The starting design was a 115-residue nanobody that sat against the β-strands of a bacterial PilZ domain-containing protein, reaching a neighbouring helix and loop as well. All structures and binding outcomes here were computed, and none was measured in an experiment.

Target: MHMTSKAAEAEMSSGDPAAYANRRADERVTAKFAVRFTQAEDAARALRVFSINVSAGGLCLRTRKAYDVGAQVRLSMDIEGEQFDLTGVVAWVRDEQEAIGVRFTDVSDDDRVRLHNVVERIKR

Starting nanobody: QLQLVESGGGLVQAGGSMRLSCAASRNIDSYEMGWHRQAPGKQRELVAKILYDLPSYADSVKGRFTISRDNTKNTVYLQMNSLKVEDTAVYYCAAEPLWGPGYYWGQGTQVTVSS

Backbone model:
């Protein structure tokens, strides 16, 4: 399932075009940390890769392995001393830069708050 | 809607250097920014791209050109060194959003390299 948060759907259904115009991509911060990364259907092939940046809504990973946009993935990582175990979907691929973007899916309210807080700490 | 305005072009002697700038009308953090060029009678070609802080270059400019960005100024740069007559072209700034649809172009700046 492509994750669309209930909050985002409620925001869209409000009928306020200004809310749409004021939405921006999640603010990202440069951060290099190790990520254990697996495609959902192949847990035996976990990879250890490194992040390029992170936001409350996703992250960019450096990897040489080919991925399809839309692939479902699992992520396990320690960010600023806090452990995260998240699911996501590959949102974009850039082979020349050996990078992929992953959008987090099914993020709990607790994880959303923790993600926001660690991102803000990295910005400081 | 993202607007891009290039500047810094002009006339330069072969072997010289020139720096192009591309000012964006809004924050560019979540865009892949790039430079393309179009020489007279040729198709527009990619020169350089930058994904966050990760650049890539066309083979013809590797080692001579450097793309960079300053997100606090919403600006992308192309430093062009060891210029050749073959580098003569209109240079265009481009932006591709990473997390949504679209593709944006500037209106271009002329670079002329004389022998």
């Amino acid at each position: 399932m492509h994750m669309t948060s209930k909050a985002a759907e409620a925001e869209m259904s409000s009928g306020d075009p200004a809310a749409y115009a004021n939405r921006r991509a999640d603010e990202r911060v440069t951060a290099k940390f190790a990520v254990r990364f697996t495609q959902a259907e192949d847990a035996a092939r976990a990879l250890r890769v490194f992040s390029i940046n992170v936001s409350a809504g996703g992250l960019c990973l450096r990897t040489r392995k080919a991925y399809d946009v839309g692939a479902q993935v699992r992520l396990s990582m320690d960010i600023e001393g806090e452990q995260f175990d998240l699911t996501g979907v590959v949102a974009w691929v850039r082979d020349e830069q050996e990078a992929i973007g992953v959008r987090f899916t099914d993020v709990s309210d607790d994880d959303r708050v923790r993600l926001h807080n660690v991102v803000e700490r990295i910005k400081r | 809607q993202l607007q891009l305005v290039e500047s810094g072009g002009g006339l330069v002697q072969a072997g010289g250097s020139m720096r192009l700038s591309c000012a964006a009308s809004r924050n560019i953090d979540s865009y892949e920014m790039g430079w393309h060029r179009q020489a007279p009678g040729k198709q527009r070609e990619l020169v350089a791209k930058i994904l966050y802080d990760l650049p890539s270059y066309a083979d013809s400019v590797k080692g001579r050109f450097t793309i960079s960005r300053d997100n606090t100024k919403n600006t992308v740069y192309l430093q062009m060194n060891s210029l050749k007559v073959e580098d003569t072209a209109v240079y265009y700034c481009a932006a591709e959003p990473l997390w949504g649809p679209g593709y944006y172009w500037g209106q271009g700046t002329q670079v002329t390299v004389s022998s």

Residues are numbered sequentially along each chain, not by an antibody scheme. The binder's Leu51 and Tyr52 in CDR2, and Leu98 and Trp99 in CDR3, gathered around target Trp92. Nearby, binder Glu32 and Glu96 formed salt bridges with target Arg94, while binder Lys49 paired with the target's own Glu96. Each round made substitutions in the reference, meaning the best binder so far.

Round 1 tried S30D+W99F. Ser30 in CDR1 grazed target Asp26, while Trp99 lay against target Arg28, Ala91, Trp92, Gly101, Val102 and Arg103. The pair left predicted binding about unchanged and was not kept. In a shifted pose, Asp30 had no steady partner and the smaller Phe99 reached only Ala91 and Trp92. The contacts did not explain why that loss cost so little.

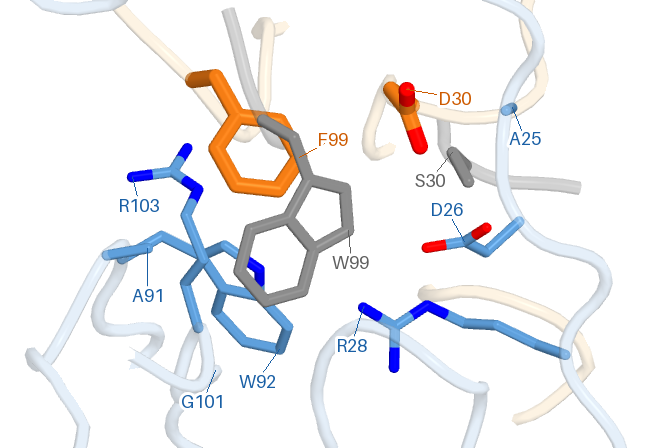
S30D+W99F near target Asp26, Arg28 and Trp92, with old side chains in gray, new ones in orange and target residues in blue. Throughout, dashed lines are the polar contacts of just the one model drawn; the description keeps to bonds found in a majority of the models.

Round 2 combined D53V+L98W. Asp53 in CDR2 had no lasting contact, and Leu98 rested on target Trp92. What the pair did was reduce predicted binding. The variant could not be placed reliably. Tryptophan may have been too bulky beside Trp92, though losing the aspartate could also have mattered.

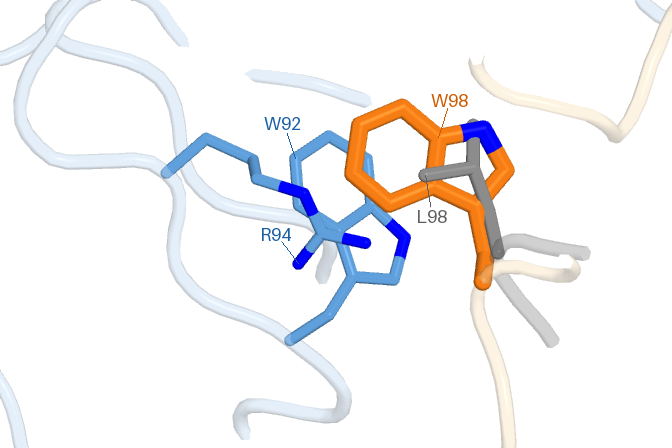
L98W overlaid on the earlier pose, beside target Trp92 and Arg94.

Round 3 tested L54A+W99F. Leu54 in CDR2 leaned on target Arg62 and Gln97, and Trp99 covered the patch around target Trp92. Carrying both substitutions, the binder was predicted to bind less well than the reference. Its pose was uncertain, but shrinking two hydrophobic side chains plausibly left less surface buried.

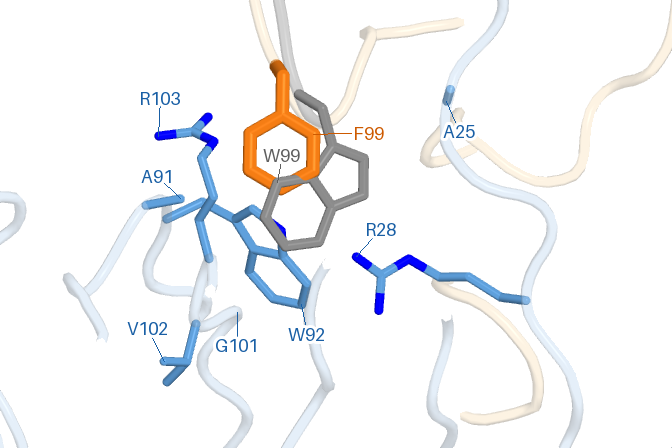
W99F overlaid on the earlier pose, among target Arg28, Trp92 and Arg103.

Round 4 made K49N+L54H, changing the lysine paired with target Glu96 and the leucine against target Arg62 and Gln97. Against the reference, the prediction was weaker binding. No dependable pose emerged. Neutral asparagine cannot form a salt bridge and histidine is more polar than leucine, so either could have contributed.

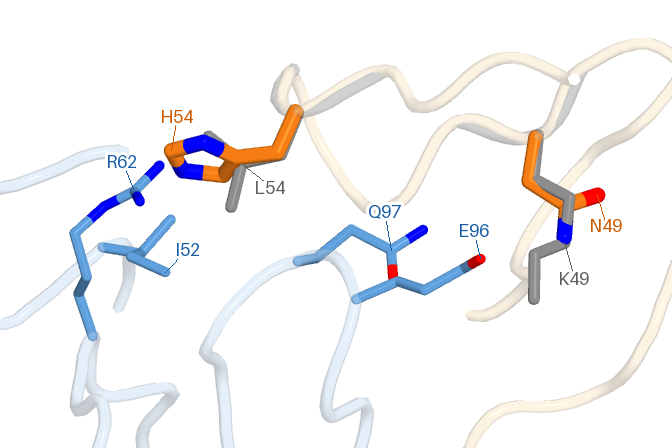
K49N+L54H overlaid on the earlier pose, near target Arg62, Glu96 and Gln97.

Round 5 applied L98Q to the leucine resting on target Trp92. The substitution weakened predicted binding. The placement was unreliable, but a polar amide was probably a poor replacement for a hydrocarbon against an indole ring.

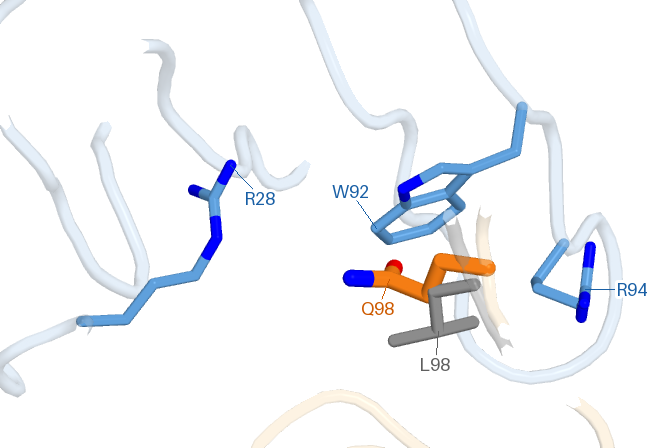
L98Q overlaid on the earlier pose, beside target Trp92 and Arg94.

Round 6 tried S56A+P97D. Ser56 in CDR2 brushed target Glu96 and Gln97, and Pro97 in CDR3 had no steady partner. The effect was to boost predicted binding, and this variant became the reference. The pose shifted, bringing binder Lys49 near the similarly charged target Arg94. Ala56 only grazed Gln97 and Asp97 held no contact, so the contacts offered no clear reason for the gain.

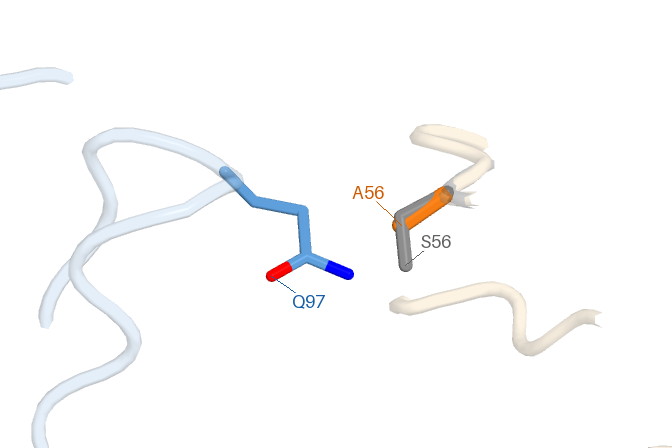
S56A near target Gln97, with the old binder overlaid on the new pose.

Round 7 combined L51N+D53W. Leu51 nestled against target Trp92, Arg94 and Gln97, whereas Asp53 had no regular contact. With these substitutions, the binder was severely impaired in predicted binding. It had no trustworthy pose. A polar group in the hydrophobic cluster was a plausible cause, but so was the added bulk at position 53.

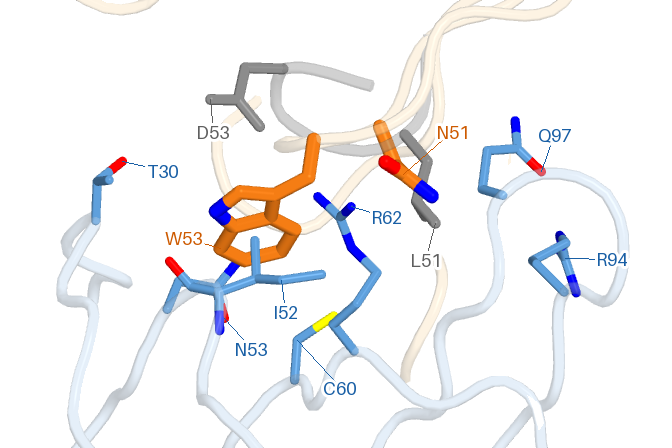
L51N+D53W overlaid on the earlier pose, near target Asn53, Arg94 and Gln97.

Round 8 tested W99F alone, at the tryptophan spanning target Arg28, Ala91, Trp92 and Gly101 through Arg103. Compared with the reference, modelled binding was weaker. The binder took a different pose, with Phe99 against target Ile52, Trp92, Gln97 and Ala99 and making a backbone hydrogen bond to target Asn53. The smaller ring apparently could not hold the original patch as well.

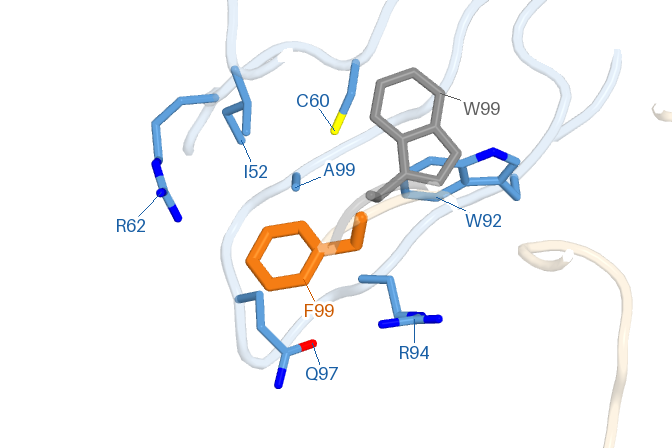
W99F near target Ile52, Trp92 and Gln97, with the old binder overlaid on the new pose.

Round 9 made Y52T+L98Y. Tyr52 touched target Arg28, Asn53, Cys60 and Trp92, sharing that tryptophan with Leu98. The pair greatly weakened predicted binding. The pose was uncertain, but removing one ring and adding another may have left a gap at position 52 and crowding at 98.

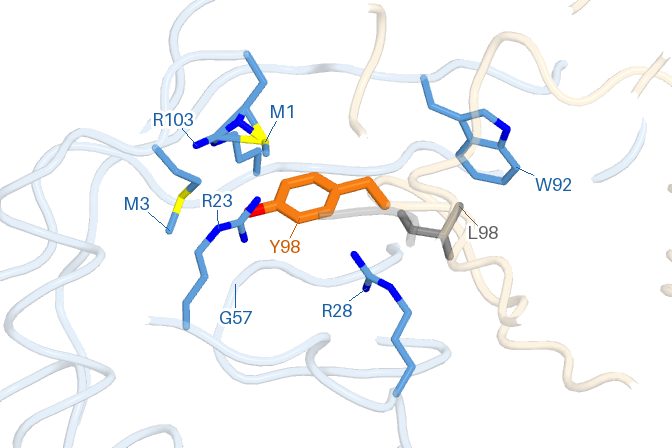
L98Y with target Arg28, Trp92 and Arg103.

Round 10 tried D97E+G100Q, at two CDR3 positions without steady target contacts. What this did was raise predicted binding, and both substitutions were carried forward. The pose shifted, yet neither new residue found a lasting partner. Replacing a flexible glycine might have steadied the loop, but the contacts did not explain the result or separate the two changes.

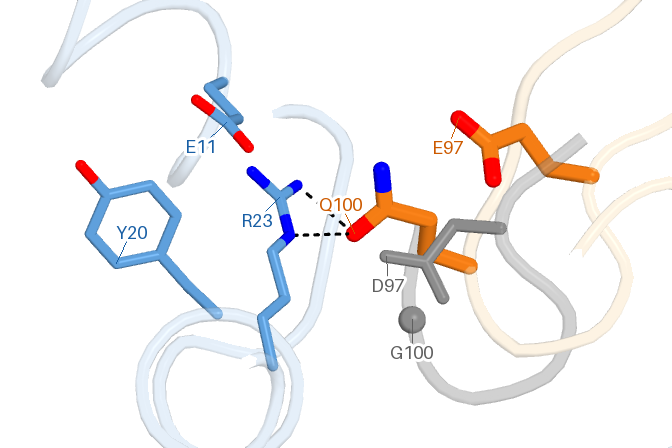
D97E+G100Q with target Glu11, Tyr20 and Arg23.

Round 11 applied P101S to a CDR3 proline that just reached target Ser14. Carrying it, the binder fell below the reference in predicted binding. The pose moved and Ser101 made no stable contact. Proline restricts the backbone, so its value may have lain in shaping the loop.

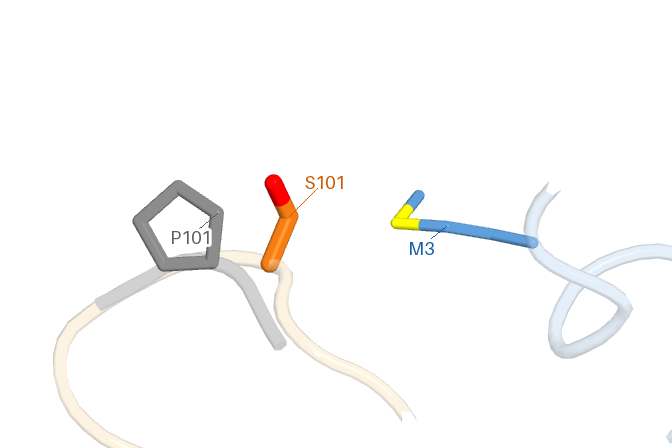
P101S near target Met3, with the old binder overlaid on the new pose.

Round 12 combined K49R+W99L. Lys49 paired with target Glu96 and sat close to target Arg94. Trp99 covered its usual patch, by now with a backbone hydrogen bond to target Arg103. Against the reference, computed binding was far weaker. No reliable pose was found. Arginine kept the charge, making the lost indole the likelier cause, although neither change was tested alone.

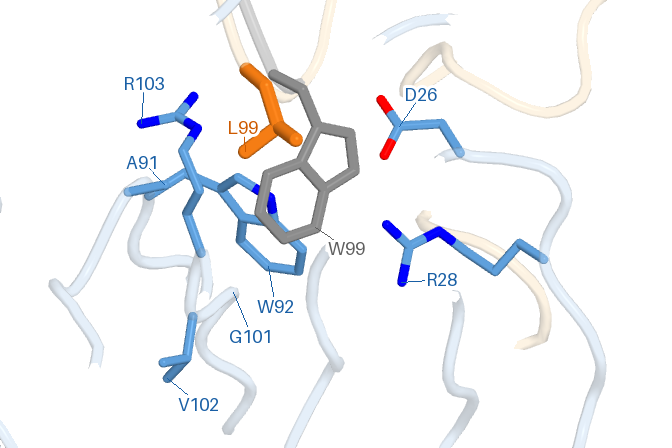
W99L overlaid on the earlier pose, among target Arg28, Trp92 and Arg103.

Round 13 tested S30D alone, at a serine that had no steady contact in the reference. The substitution strengthened predicted binding and was kept. In a shifted pose, Asp30 formed a salt bridge with target Arg28, and binder Lys49 no longer sat close to target Arg94. Both plausibly improved the charge match. In round 1, W99F may have masked this benefit.

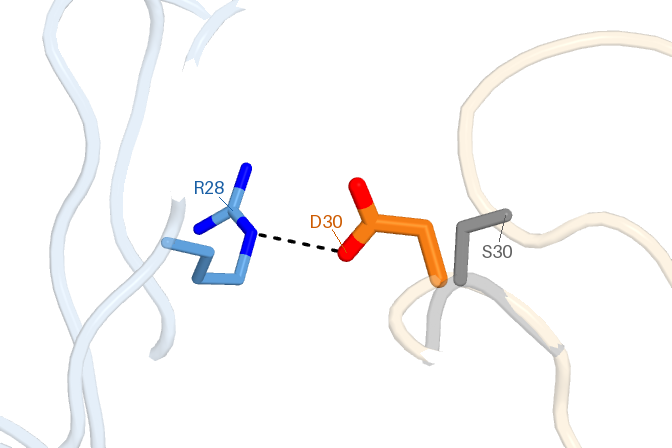
S30D beside target Arg28.

Round 14 made D30I, replacing the aspartate paired with target Arg28. Its effect was to cut predicted binding sharply. The pose shifted and Ile30 found no lasting partner. The lost salt bridge probably mattered, and a branched hydrophobic residue may have suited this polar spot even less than serine had.

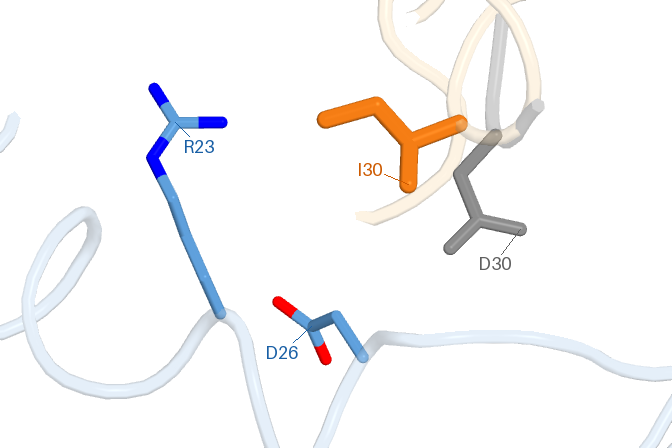
D30I near target Arg23 and Asp26, with the old binder overlaid on the new pose.

Round 15 tried Y52F+W99F. Both original rings lay against target Arg28 and Trp92, with Tyr52 also reaching Asn53 and Cys60, and Trp99 hydrogen bonding to Arg103. With two phenylalanines, the binder was greatly impaired in predicted binding. It could not be placed with confidence. The drop exceeded that for W99F alone, hinting that the tyrosine hydroxyl mattered, although the reference had changed in between.

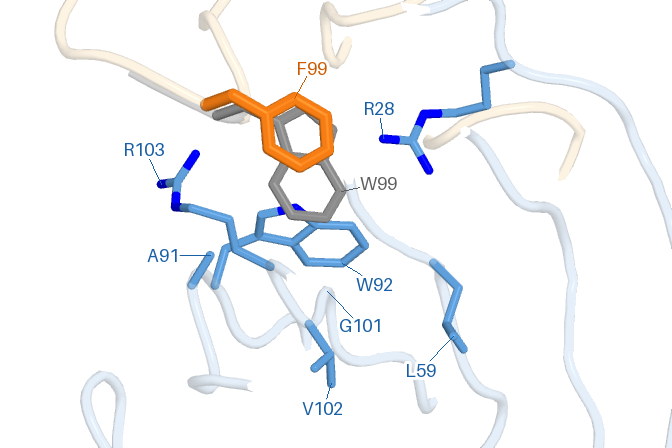
W99F overlaid on the earlier pose, near target Arg28, Ala91 and Trp92.

Round 16 applied L98F to the leucine on target Trp92. Relative to the reference, the prediction was much weaker binding. There was no dependable pose to inspect. Since both polar glutamine and hydrophobic phenylalanine lost ground, this position seemed to need leucine's size and shape as well as its greasiness.

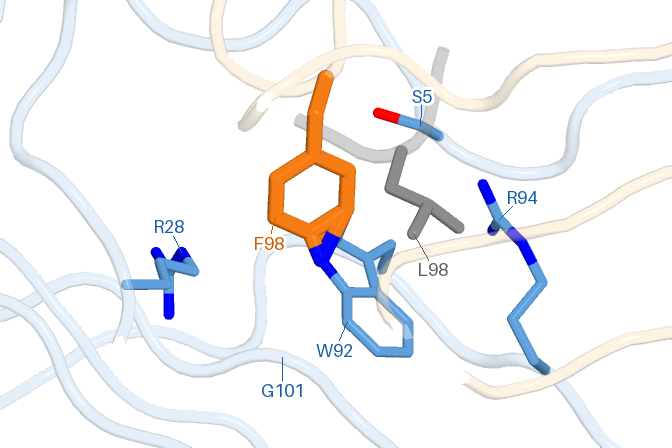
L98F with target Arg28, Trp92 and Arg94.

Round 17 combined D30E+E96H. Binder Asp30 paired with target Arg28, and binder Glu96 in CDR3 with target Arg94. The substitutions left predicted binding about the same, so the reference stayed. Glu30 kept the salt bridge and also lay along Arg28, while His96 only brushed Arg94. The added packing may have offset the lost bridge, or that bridge may have mattered little.

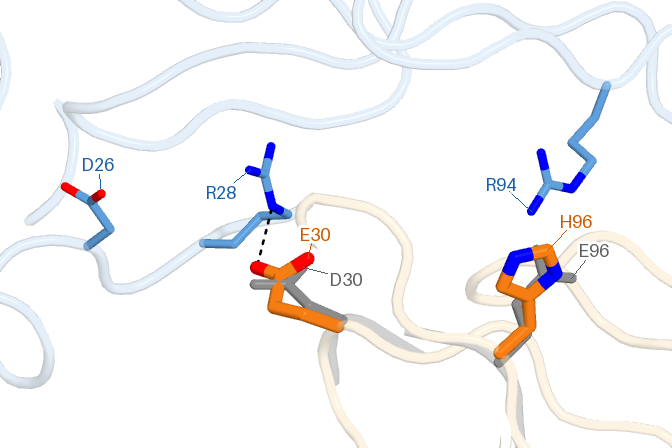
D30E+E96H with target Asp26, Arg28 and Arg94.

The best design overall came from round 13. It differed from the start by S30D+S56A+P97E+G100Q and ranked far above it in predicted binding, with a confidently modelled interface.

Final nanobody: QLQLVESGGGLVQAGGSMRLSCAASRNIDDYEMGWHRQAPGKQRELVAKILYDLPAYADSVKGRFTISRDNTKNTVYLQMNSLKVEDTAVYYCAAEELWQPGYYWGQGTQVTVSS

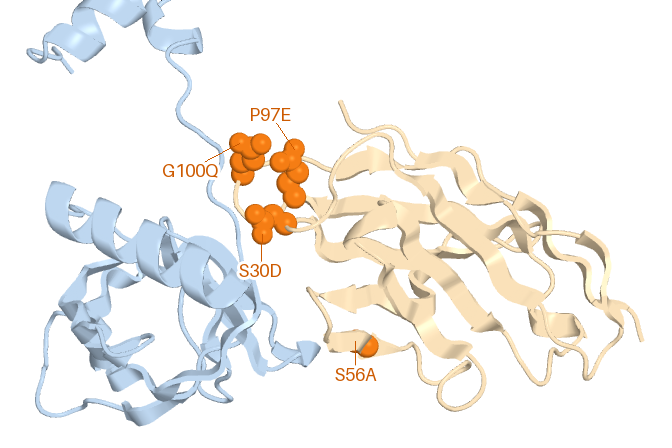
The whole final complex, with the target in pale blue, the binder in pale orange and side chains that differ from the start as orange spheres.

The predictions favored a closely fitted hydrophobic cluster around target Trp92: leucines at binder positions 51 and 98, tyrosine at 52 and tryptophan at 99. The evidence was most direct for 98 and 99, which were changed singly. Around that cluster, they favored complementary charges, especially an acidic residue at binder position 30 facing target Arg28. The best design also kept binder Glu32 and Glu96 on target Arg94, binder Lys49 on target Glu96, and binder Leu54 against target Gln97.

Away from the main contacts, the predictions favored keeping binder Pro101, while Ala56, Glu97 and Gln100 arrived in paired changes and earned no individual credit. They argued against polar or aromatic replacements for Leu98, a smaller side chain at 99 and a hydrophobic one at 30.